The target is an AAA domain-containing protein from Pseudomonadota: MVCATDRYDVCVIDTNPNPDIRYAAAMIAADHVLSPIQLNQEAIDGIGALFNHARYGLGKIKATFNPNLNFMGILPNLVEPTPFQRNNFAQIVRHFPQHLLEIQSMPKLFALIQKRSVIAEAQASGQFVADMRKTAARDTWREIKPVLDLIARKLSKEA

The starting binder is a nanobody, numbered sequentially rather than by an antibody scheme: QVQLVESGGGPVEAGGSLRLSCAASGRTSDIYVMAWFRQAPGKEREFLSVLNDLAGVKSIADSVKGRFTMSRDPAKITVYLQMNGLKPEDTAVYYCAALRWSRYNNGDVSLSDFDWGQGTQVTVSS

Predicted starting complex, target first:
Amino acid sequence: MVCATDRYDVCVIDTNPNPDIRYAAAMIAADHVLSPIQLNQEAIDGIGALFNHARYGLGKIKATFNPNLNFMGILPNLVEPTPFQRNNFAQIVRHFPQHLLEIQSMPKLFALIQKRSVIAEAQASGQFVADMRKTAARDTWREIKPVLDLIARKLSKEA
Amino acid sequence: QVQLVESGGGPVEAGGSLRLSCAASGRTSDIYVMAWFRQAPGKEREFLSVLNDLAGVKSIADSVKGRFTMSRDPAKITVYLQMNGLKPEDTAVYYCAALRWSRYNNGDVSLSDFDWGQGTQVTVSS
Repeated sequence: MVCATDRYDVCVIDTNPNPDIRYAAAMIAADHVLSPIQLNQEAIDGIGALFNHARYGLGKIKATFNPNLNFMGILPNLVEPTPFQRNNFAQIVRHFPQHLLEIQSMPKLFALIQKRSVIAEAQASGQFVADMRKTAARDTWREIKPVLDLIARKLSKEA
Repeated sequence: QVQLVESGGGPVEAGGSLRLSCAASGRTSDIYVMAWFRQAPGKEREFLSVLNDLAGVKSIADSVKGRFTMSRDPAKITVYLQMNGLKPEDTAVYYCAALRWSRYNNGDVSLSDFDWGQGTQVTVSS
């Protein structure tokens, strides 16, 4: 995707999960990285590699190509309140608390996106959840808006 | 629904100690965090402590830091508030609260989003 930089304040680059030249180019060009993850063991095992992978890790990219790259955080996505996901979330909080997005300090709470069918419906119909005219969409927007506001604030601090 | 029952309150002399308990029942698998609050007469409800049960991450209010300690029973959905060095200004109704995952909406958490216990009275005499 090519962004017209003189017409926009922010460019969003959505990478695929496979490390290749396009993945590396995106990391070299970006000012900020946000890492959505699902709360499964494969994604959690991959957090270490996100930072420390010898070729495509954030540590390598920052050291060699983009010293100003800012890791914004890890954002748990498609969250469901199951014992499996709760245990996996606890592992992230225990080992990588500095990488989670703190949404509130007292009590300390972290940003997350719960699994909601209306989000999938919005994707399928090409709509924003905020524009949909149904109760489930309004409730879901109230859940995700604070996360988007936090991200926007972090982007503004760098601008 | 989650039901919360506090116990262990009562009268205590200044400098004394109490241990409050809160037992959770019902759909406890939905609990994201458990917390202690208190409310003195004529004052707003004050946050004291929170425990994310899954991670063991604790936060405690500065006003009681060093005197109050929150813990849990790993075998049960029960949390405790150990209160040492009690002062007359600690006199309040102490509430156990739980925030369910289904009610969590990313930092717009209000007091109405919690499930609340009935409260237990702590009275510290001088």

The site spans target V79 to V93, a partly helical stretch that includes R86 and F89, with target L39 nearby. It also takes in a target loop from I103 to Q114 and a target helix bearing R142, E143, P146 and V147.

All structures, and all verdicts on binding, come from computation rather than measurement. Each round mutates the reference, the best design so far. Residues not marked as the target's belong to the binder.

Problem 1. In CDR2, L54 rests against target R86. In CDR3, W101 contacts target V79, P81, R86, F89 and L112 and hydrogen-bonds through its backbone to target Q114, which S102 grazes. How would predicted binding shift with L54P+W101E+S102G?

Solution. It would likely weaken, and no reliable pose emerges. Trading a broad aromatic surface for a charge may be costly, though proline and glycine could also disturb the loops.

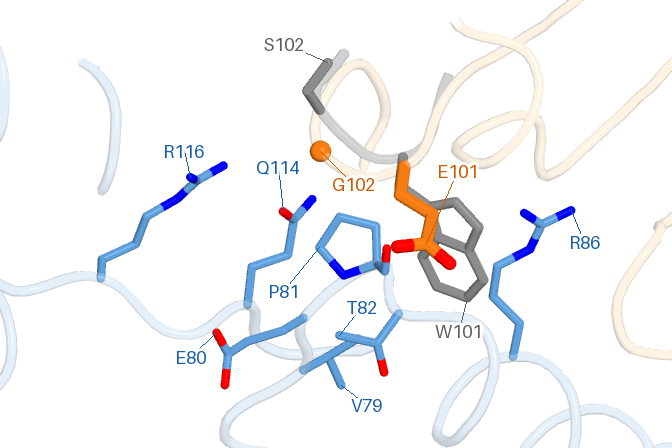
W101E+S102G near target V79, P81, R86 and Q114, with old side chains gray, new ones orange and target residues blue. Here and below, any dashes link polar atoms that lie close in one sampled model; the description keeps to bonds found in a majority of the models.

Problem 2. A55 in CDR2 sits against target V93, while L99 in CDR3 brushes target L109. Is the target predicted to be bound less tightly after A55G+L99A?

Solution. Yes, less tightly. The binder cannot be placed with confidence, but both mutations remove nonpolar surface that may support the interface or the loops.

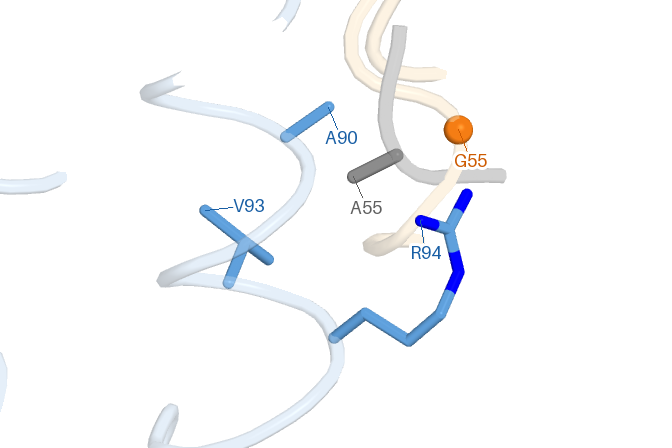
A55G beside target A90, V93 and R94.

Problem 3. T28 and I31 in CDR1 only skim target R86, as L99 does target L109. Does the T28N+I31Y+L99S variant bind more tightly than the reference in the model?

Solution. No, the prediction is looser binding, with an uncertain pose. Such faint original contacts do not explain the loss.

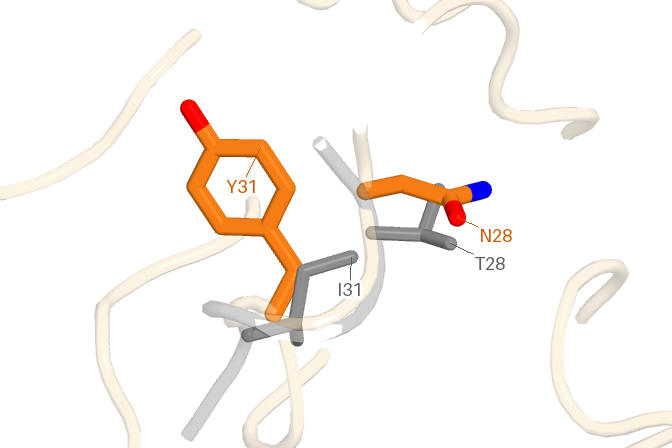
T28N+I31Y, with no target residue close enough to draw.

Problem 4. L54 leans on target R86, and S59 in CDR2 lightly touches target S105, M106 and K108. Frankly, is L54F+S59D bad news for predicted binding?

Solution. No, good news: predicted binding rises, and this becomes the reference. F54 contacts target L39, V79, Q85, R86 and F89, while D59 meets target M106. A55 replaces Y32 against target F89. The new ring plausibly fills a largely nonpolar patch better than leucine, although D59 may contribute.

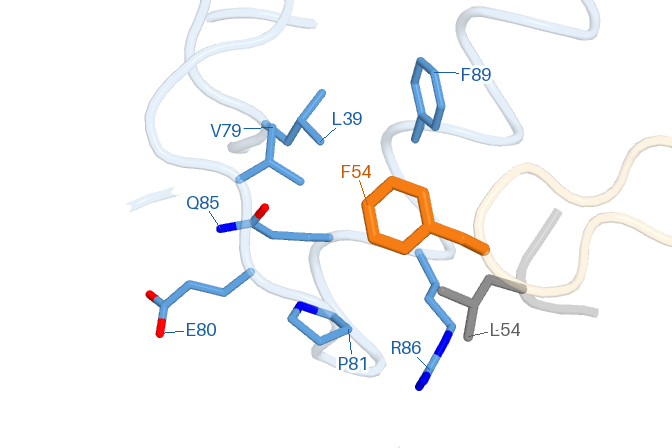
L54F among target L39, V79, Q85, R86 and F89.

Problem 5. In CDR2, N52 grazes target K108 and L109, and D53 grazes target R86. G107 in CDR3 just reaches target I103 and P146. How would modelled binding shift with N52T+D53I+G107A?

Solution. It would likely weaken. No dependable pose shows why, though two adjacent beta-branched residues might strain CDR2.

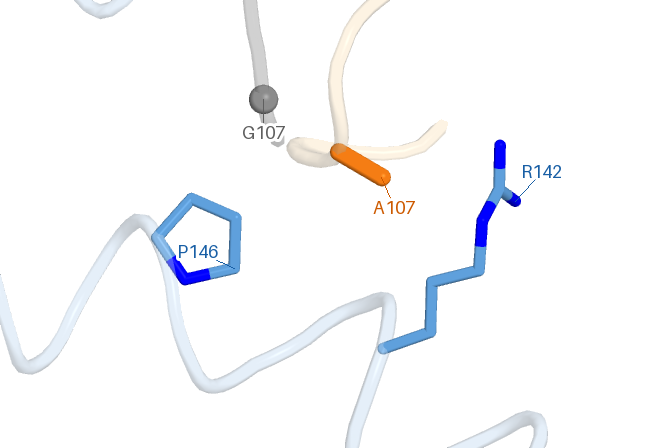
G107A near target R142 and P146.

Problem 6. In CDR3, Y104 lies against target L109 and L112 and hydrogen-bonds with target F110 and Q114. N105 contacts target E143, and G107 brushes target I103 and P146. Should we expect the target to be bound less tightly after Y104N+N105D+G107S?

Solution. No, far more tightly by prediction, and all three mutations join the reference. N104 keeps only the bond from its backbone to target Q114, while D105 and S107 touch what their predecessors did. These contacts do not explain the gain; perhaps the new sequence favors the loop's bound shape.

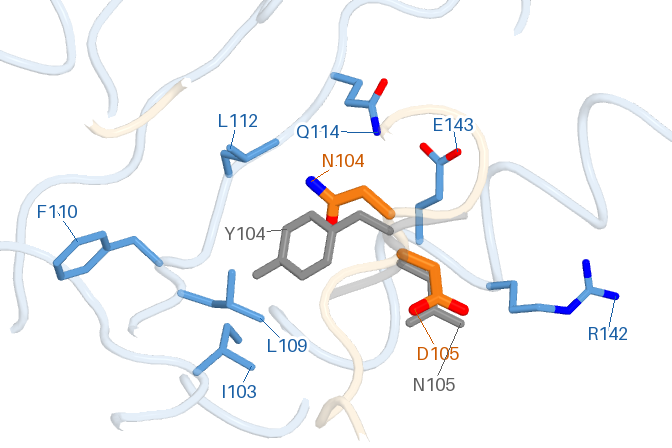
Y104N+N105D with target L109, F110, L112, Q114 and E143.

Problem 7. In CDR2, V50 rests on target P107, and K58 has no lasting target contact. Is the V50S+K58W variant predicted to bind more tightly than the reference?

Solution. Yes, more tightly, and it becomes the reference. S50 stays on target P107, with V33 and F47 also packing there. V57 gains target K108, and D59 loses its packing against target M106. A smaller residue at 50 may let the target loop settle closer. W58 makes no steady contact but could act indirectly.

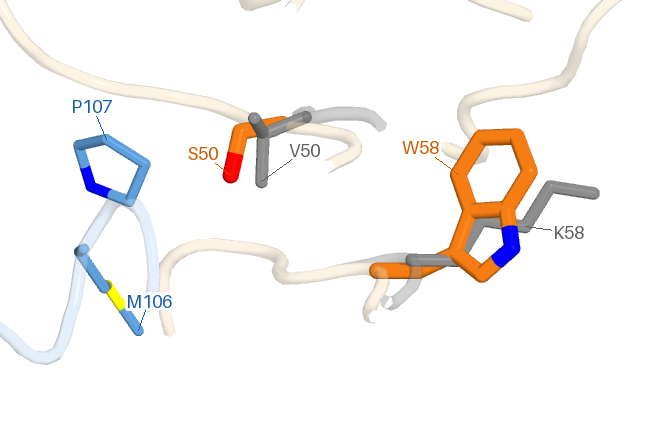
V50S+K58W with target M106 and P107.

Problem 8. W101 covers target V79, P81, L112 and Q114, hydrogen-bonding to the last. N106 in CDR3 bonds to the backbone of target L112 and E143 and contacts target P146 and V147. Does W101F+N106G spell trouble for predicted binding?

Solution. Yes, predicted binding suffers. F101 retains the same packing partners, but G106 merely grazes target P146. Losing the asparagine's hydrogen bonds seems the likelier cause, though neither mutation is tested alone.

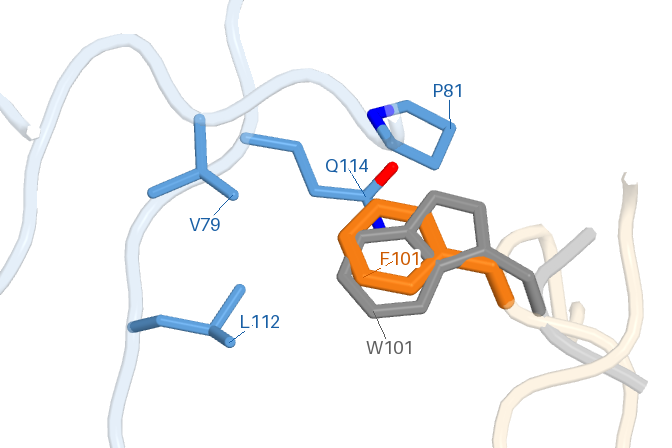
W101F against target V79, P81, L112 and Q114.

Problem 9. F54 nestles among target L39, V79, P81, Q85, R86, F89 and L112, while N106 bridges the backbone of target L112 and E143. How would computed binding respond to F54Y+N106Y?

Solution. It would likely weaken sharply. Y54 keeps most of the packing and adds hydrogen bonds to target E80 and Q85. Y106 bonds to target Q114 and touches target E143, but the bridge disappears, as does N104's bond to target Q114. Tyrosine is probably too bulky to replace asparagine here, and new hydrogen bonds need not repay lost ones.

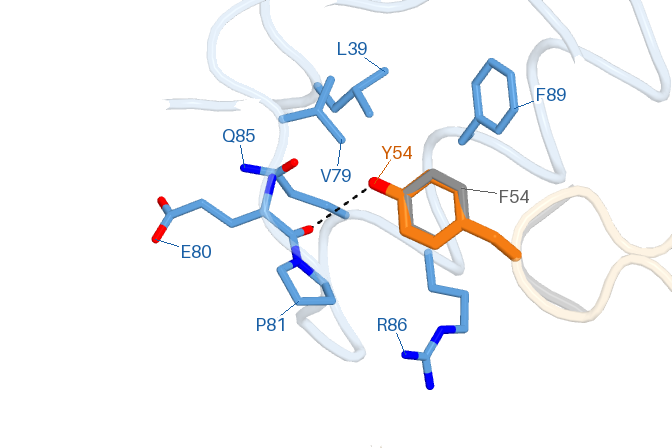
F54Y among target L39, V79, E80, Q85 and F89.

Problem 10. S50 contacts target P107, D53 now forms a salt bridge with target R86, and D108 in CDR3 skims target I103 and Q104. Will the target be held less tightly in the model after S50L+D53W+D108L?

Solution. Yes, far less tightly by prediction, with no trustworthy pose. Tryptophan cannot form the salt bridge, and leucine at 50 may crowd the target loop.

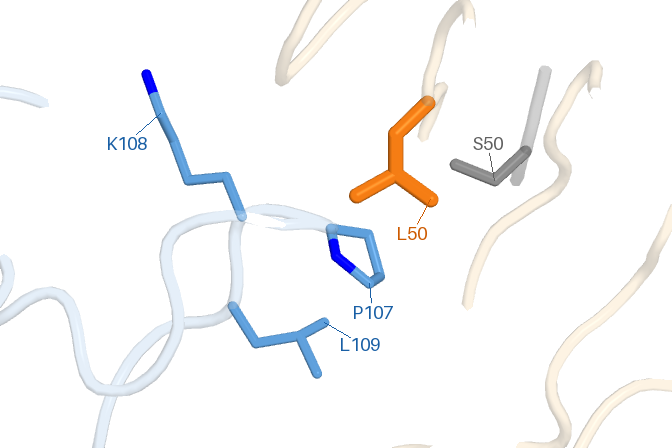
S50L beside target P107, K108 and L109.

Problem 11. Y32 in CDR1 lies against target L109. S50 rests on target P107, which L99 grazes. Is the Y32M+S50M+L99I variant expected to bind more tightly than the reference?

Solution. No, less tightly. M32 hardly reaches target L109, and I99 remains peripheral. M50 contacts target P107 and K108, but V33 and F47 lose target P107, and D59 loses its hydrogen bond to the backbone of target K108. The longer side chain at 50 may push the target loop away from these neighbors.

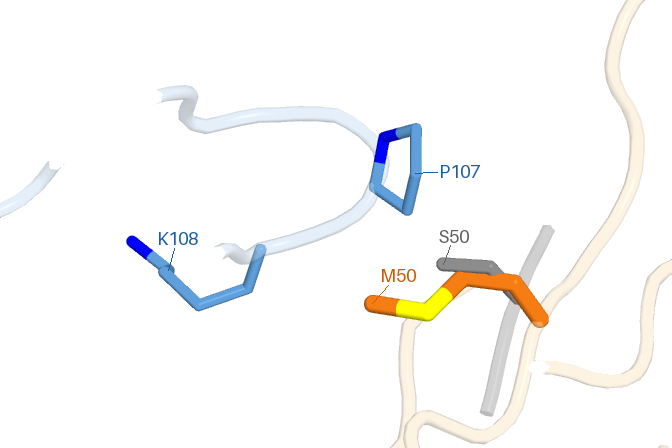
S50M beside target P107 and K108.

Problem 12. Y32 touches target L109, F54 fills the patch around target V79 and F89, and D105 contacts target R142 and E143. Is Y32R+F54M+D105E bad news for modelled binding?

Solution. Yes, modelled binding suffers badly. R32 bonds to the backbone of target F110, and E105 forms a salt bridge with target R142. However, M54 only brushes target A90, and D53 loses its salt bridge to target R86. The new polar contacts apparently cannot make up for that bridge and the aromatic packing.

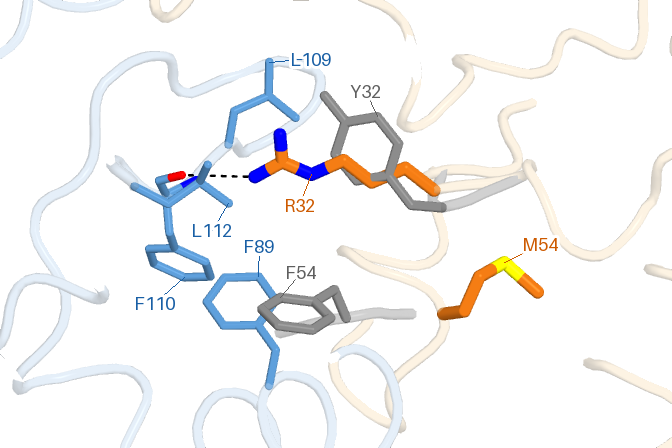
Y32R+F54M with target F89, L109, F110 and L112.

Problem 13. D59 hydrogen-bonds to the backbone of target K108, and N106 to that of target L112 and E143. How would predicted binding change with D59Y+N106V?

Solution. It would probably fall steeply. Y59 lies against target M106, and V106 only skims target I103, F110 and P146. Both positions lose their bonds to the target backbone, a likely cause. Valine is close to asparagine in size, but its side chain cannot hydrogen-bond.

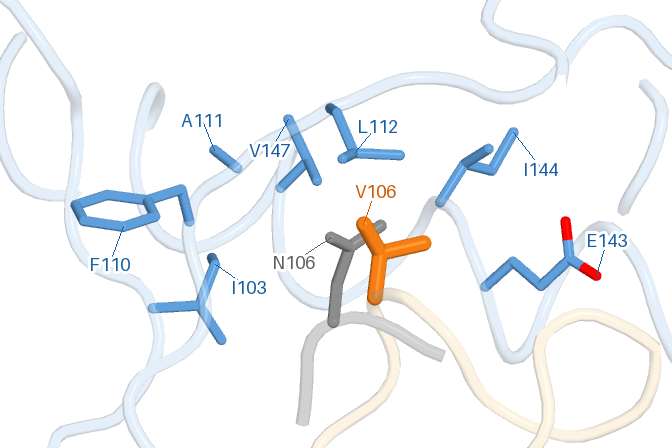
N106V among target I103, F110, L112, E143 and V147.

Problem 14. In CDR2, G56 grazes target A90 and V57 contacts target K108. The binder's F114, in CDR3, rests on target P107. Is the target predicted to be bound less tightly after G56A+V57I+F114I?

Solution. Yes, much less tightly. Without a reliable pose the cause stays open, but CDR2 may need glycine's backbone freedom or lack room for extra methyl groups.

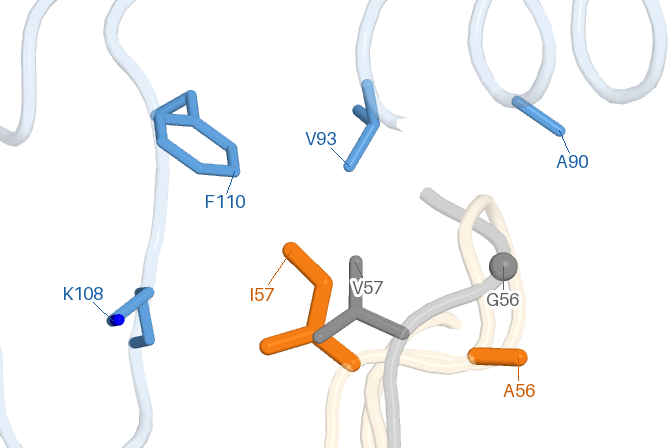
G56A+V57I near target A90, V93, K108 and F110.

Problem 15. D59 bonds to the backbone of target K108, D105 contacts target R142 and E143, and F114 meets target P107. Does the D59S+D105R+F114L variant bind more tightly than the reference in the model?

Solution. No, about as tightly by prediction, so the reference stays. S59 bonds to the backbone of target S105 and K108, R105 still touches target R142, and L114 has no steady contact. Position 59 may accept either small polar residue, and 105 either charge, although gains and losses could be cancelling.

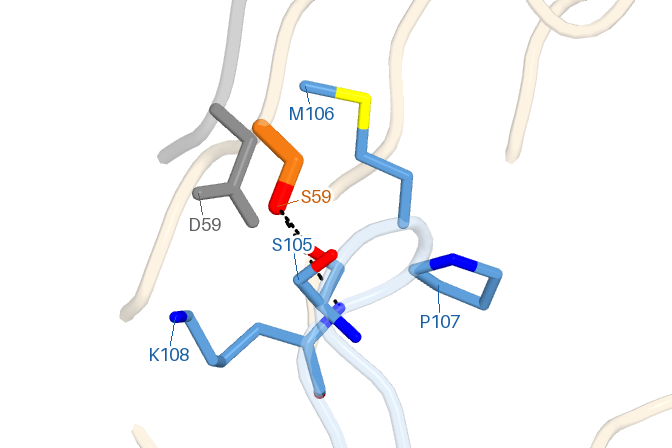
D59S beside target S105, M106, P107 and K108.

Problem 16. V57 leans on target K108, and S107 brushes target I103 and P146. How would computed binding shift with V57D+S107A?

Solution. It would likely weaken greatly. D57 forms a salt bridge with target K108, and A107 stays marginal. Meanwhile, N52 loses its hydrogen bond to target K108, W101 its hydrogen bond to target Q114, and F54 its contact with target L112. The charge pair may pull the interface out of alignment, or fail to repay stripping water from aspartate.

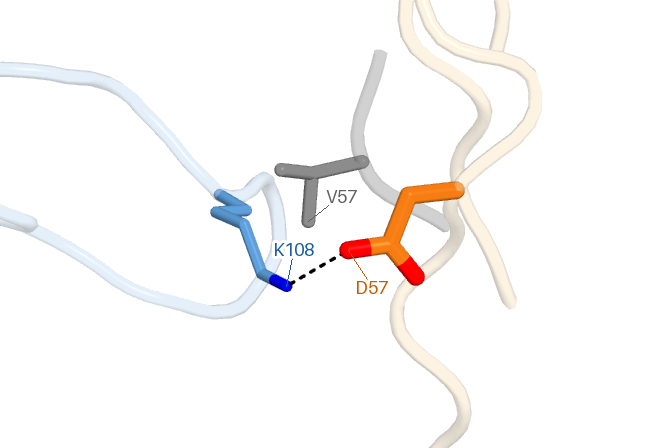
V57D beside target K108.

Problem 17. N52 bonds to the backbone of target K108, D53 pairs with target R86, and F54 occupies the patch around target V79 and F89. Should we expect a looser hold on the target after N52F+D53E+F54Y?

Solution. Yes, the predicted hold is far looser, and the pose shifts. F52 contacts target V93, K108, L109 and F110, but E53 only grazes target A90. Y54 leaves the patch, its backbone bonding to target R94. Since tyrosine occupies that patch in round 9, the mutations at 52 and 53 may drive the displacement.

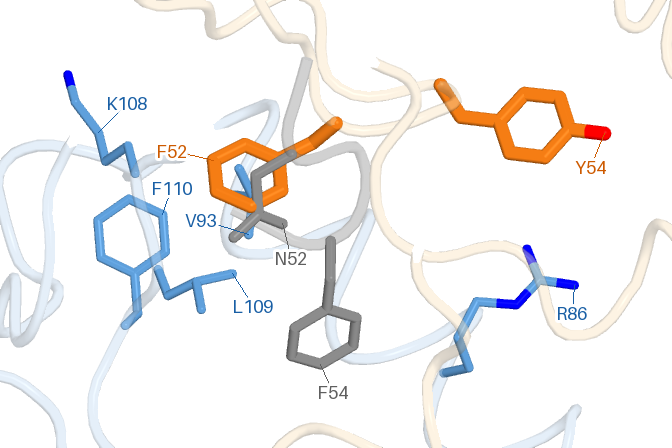
N52F+F54Y with target R86, V93, K108, L109 and F110.

The best design overall comes from round 7. It carries V50S+L54F+K58W+S59D+Y104N+N105D+G107S and is predicted to bind far better than the start, with a confidently modelled interface.

Its sequence is: QVQLVESGGGPVEAGGSLRLSCAASGRTSDIYVMAWFRQAPGKEREFLSSLNDFAGVWDIADSVKGRFTMSRDPAKITVYLQMNGLKPEDTAVYYCAALRWSRNDNSDVSLSDFDWGQGTQVTVSS

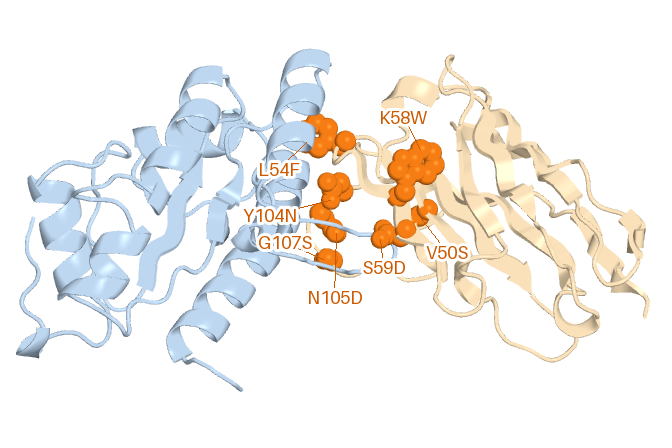
The whole final complex, with the target pale blue, the binder pale orange and side chains that differ from the start as orange spheres.

Because every round combines mutations, preferences at single positions are inferences. The predictions favor two aromatic anchors: phenylalanine at 54, in the patch around target L39, V79 and F89, and tryptophan at 101, over target V79, P81, L112 and Q114. They also favor asparagine at 106, whose compact amide links the backbone of target L112 and E143. Around it, the short polar set of N104, D105 and S107 is favored as a group.

Along the target loop, the predictions favor a small residue at 50, leaving room for V33 and F47 against target P107. They also favor Y32 against target L109, valine at 57 against target K108, and small polar residues at 52 and 59 that bond to that lysine's backbone. Aspartate at 53 supplies a partner for target R86.

The predictions argue against bulk at 50, 52 or 53, a negative charge at 57, and replacing F54, W101 or N106. A new salt bridge or hydrogen bond appears to be a poor trade when it costs the aromatic packing or the existing bonds to the target's backbone.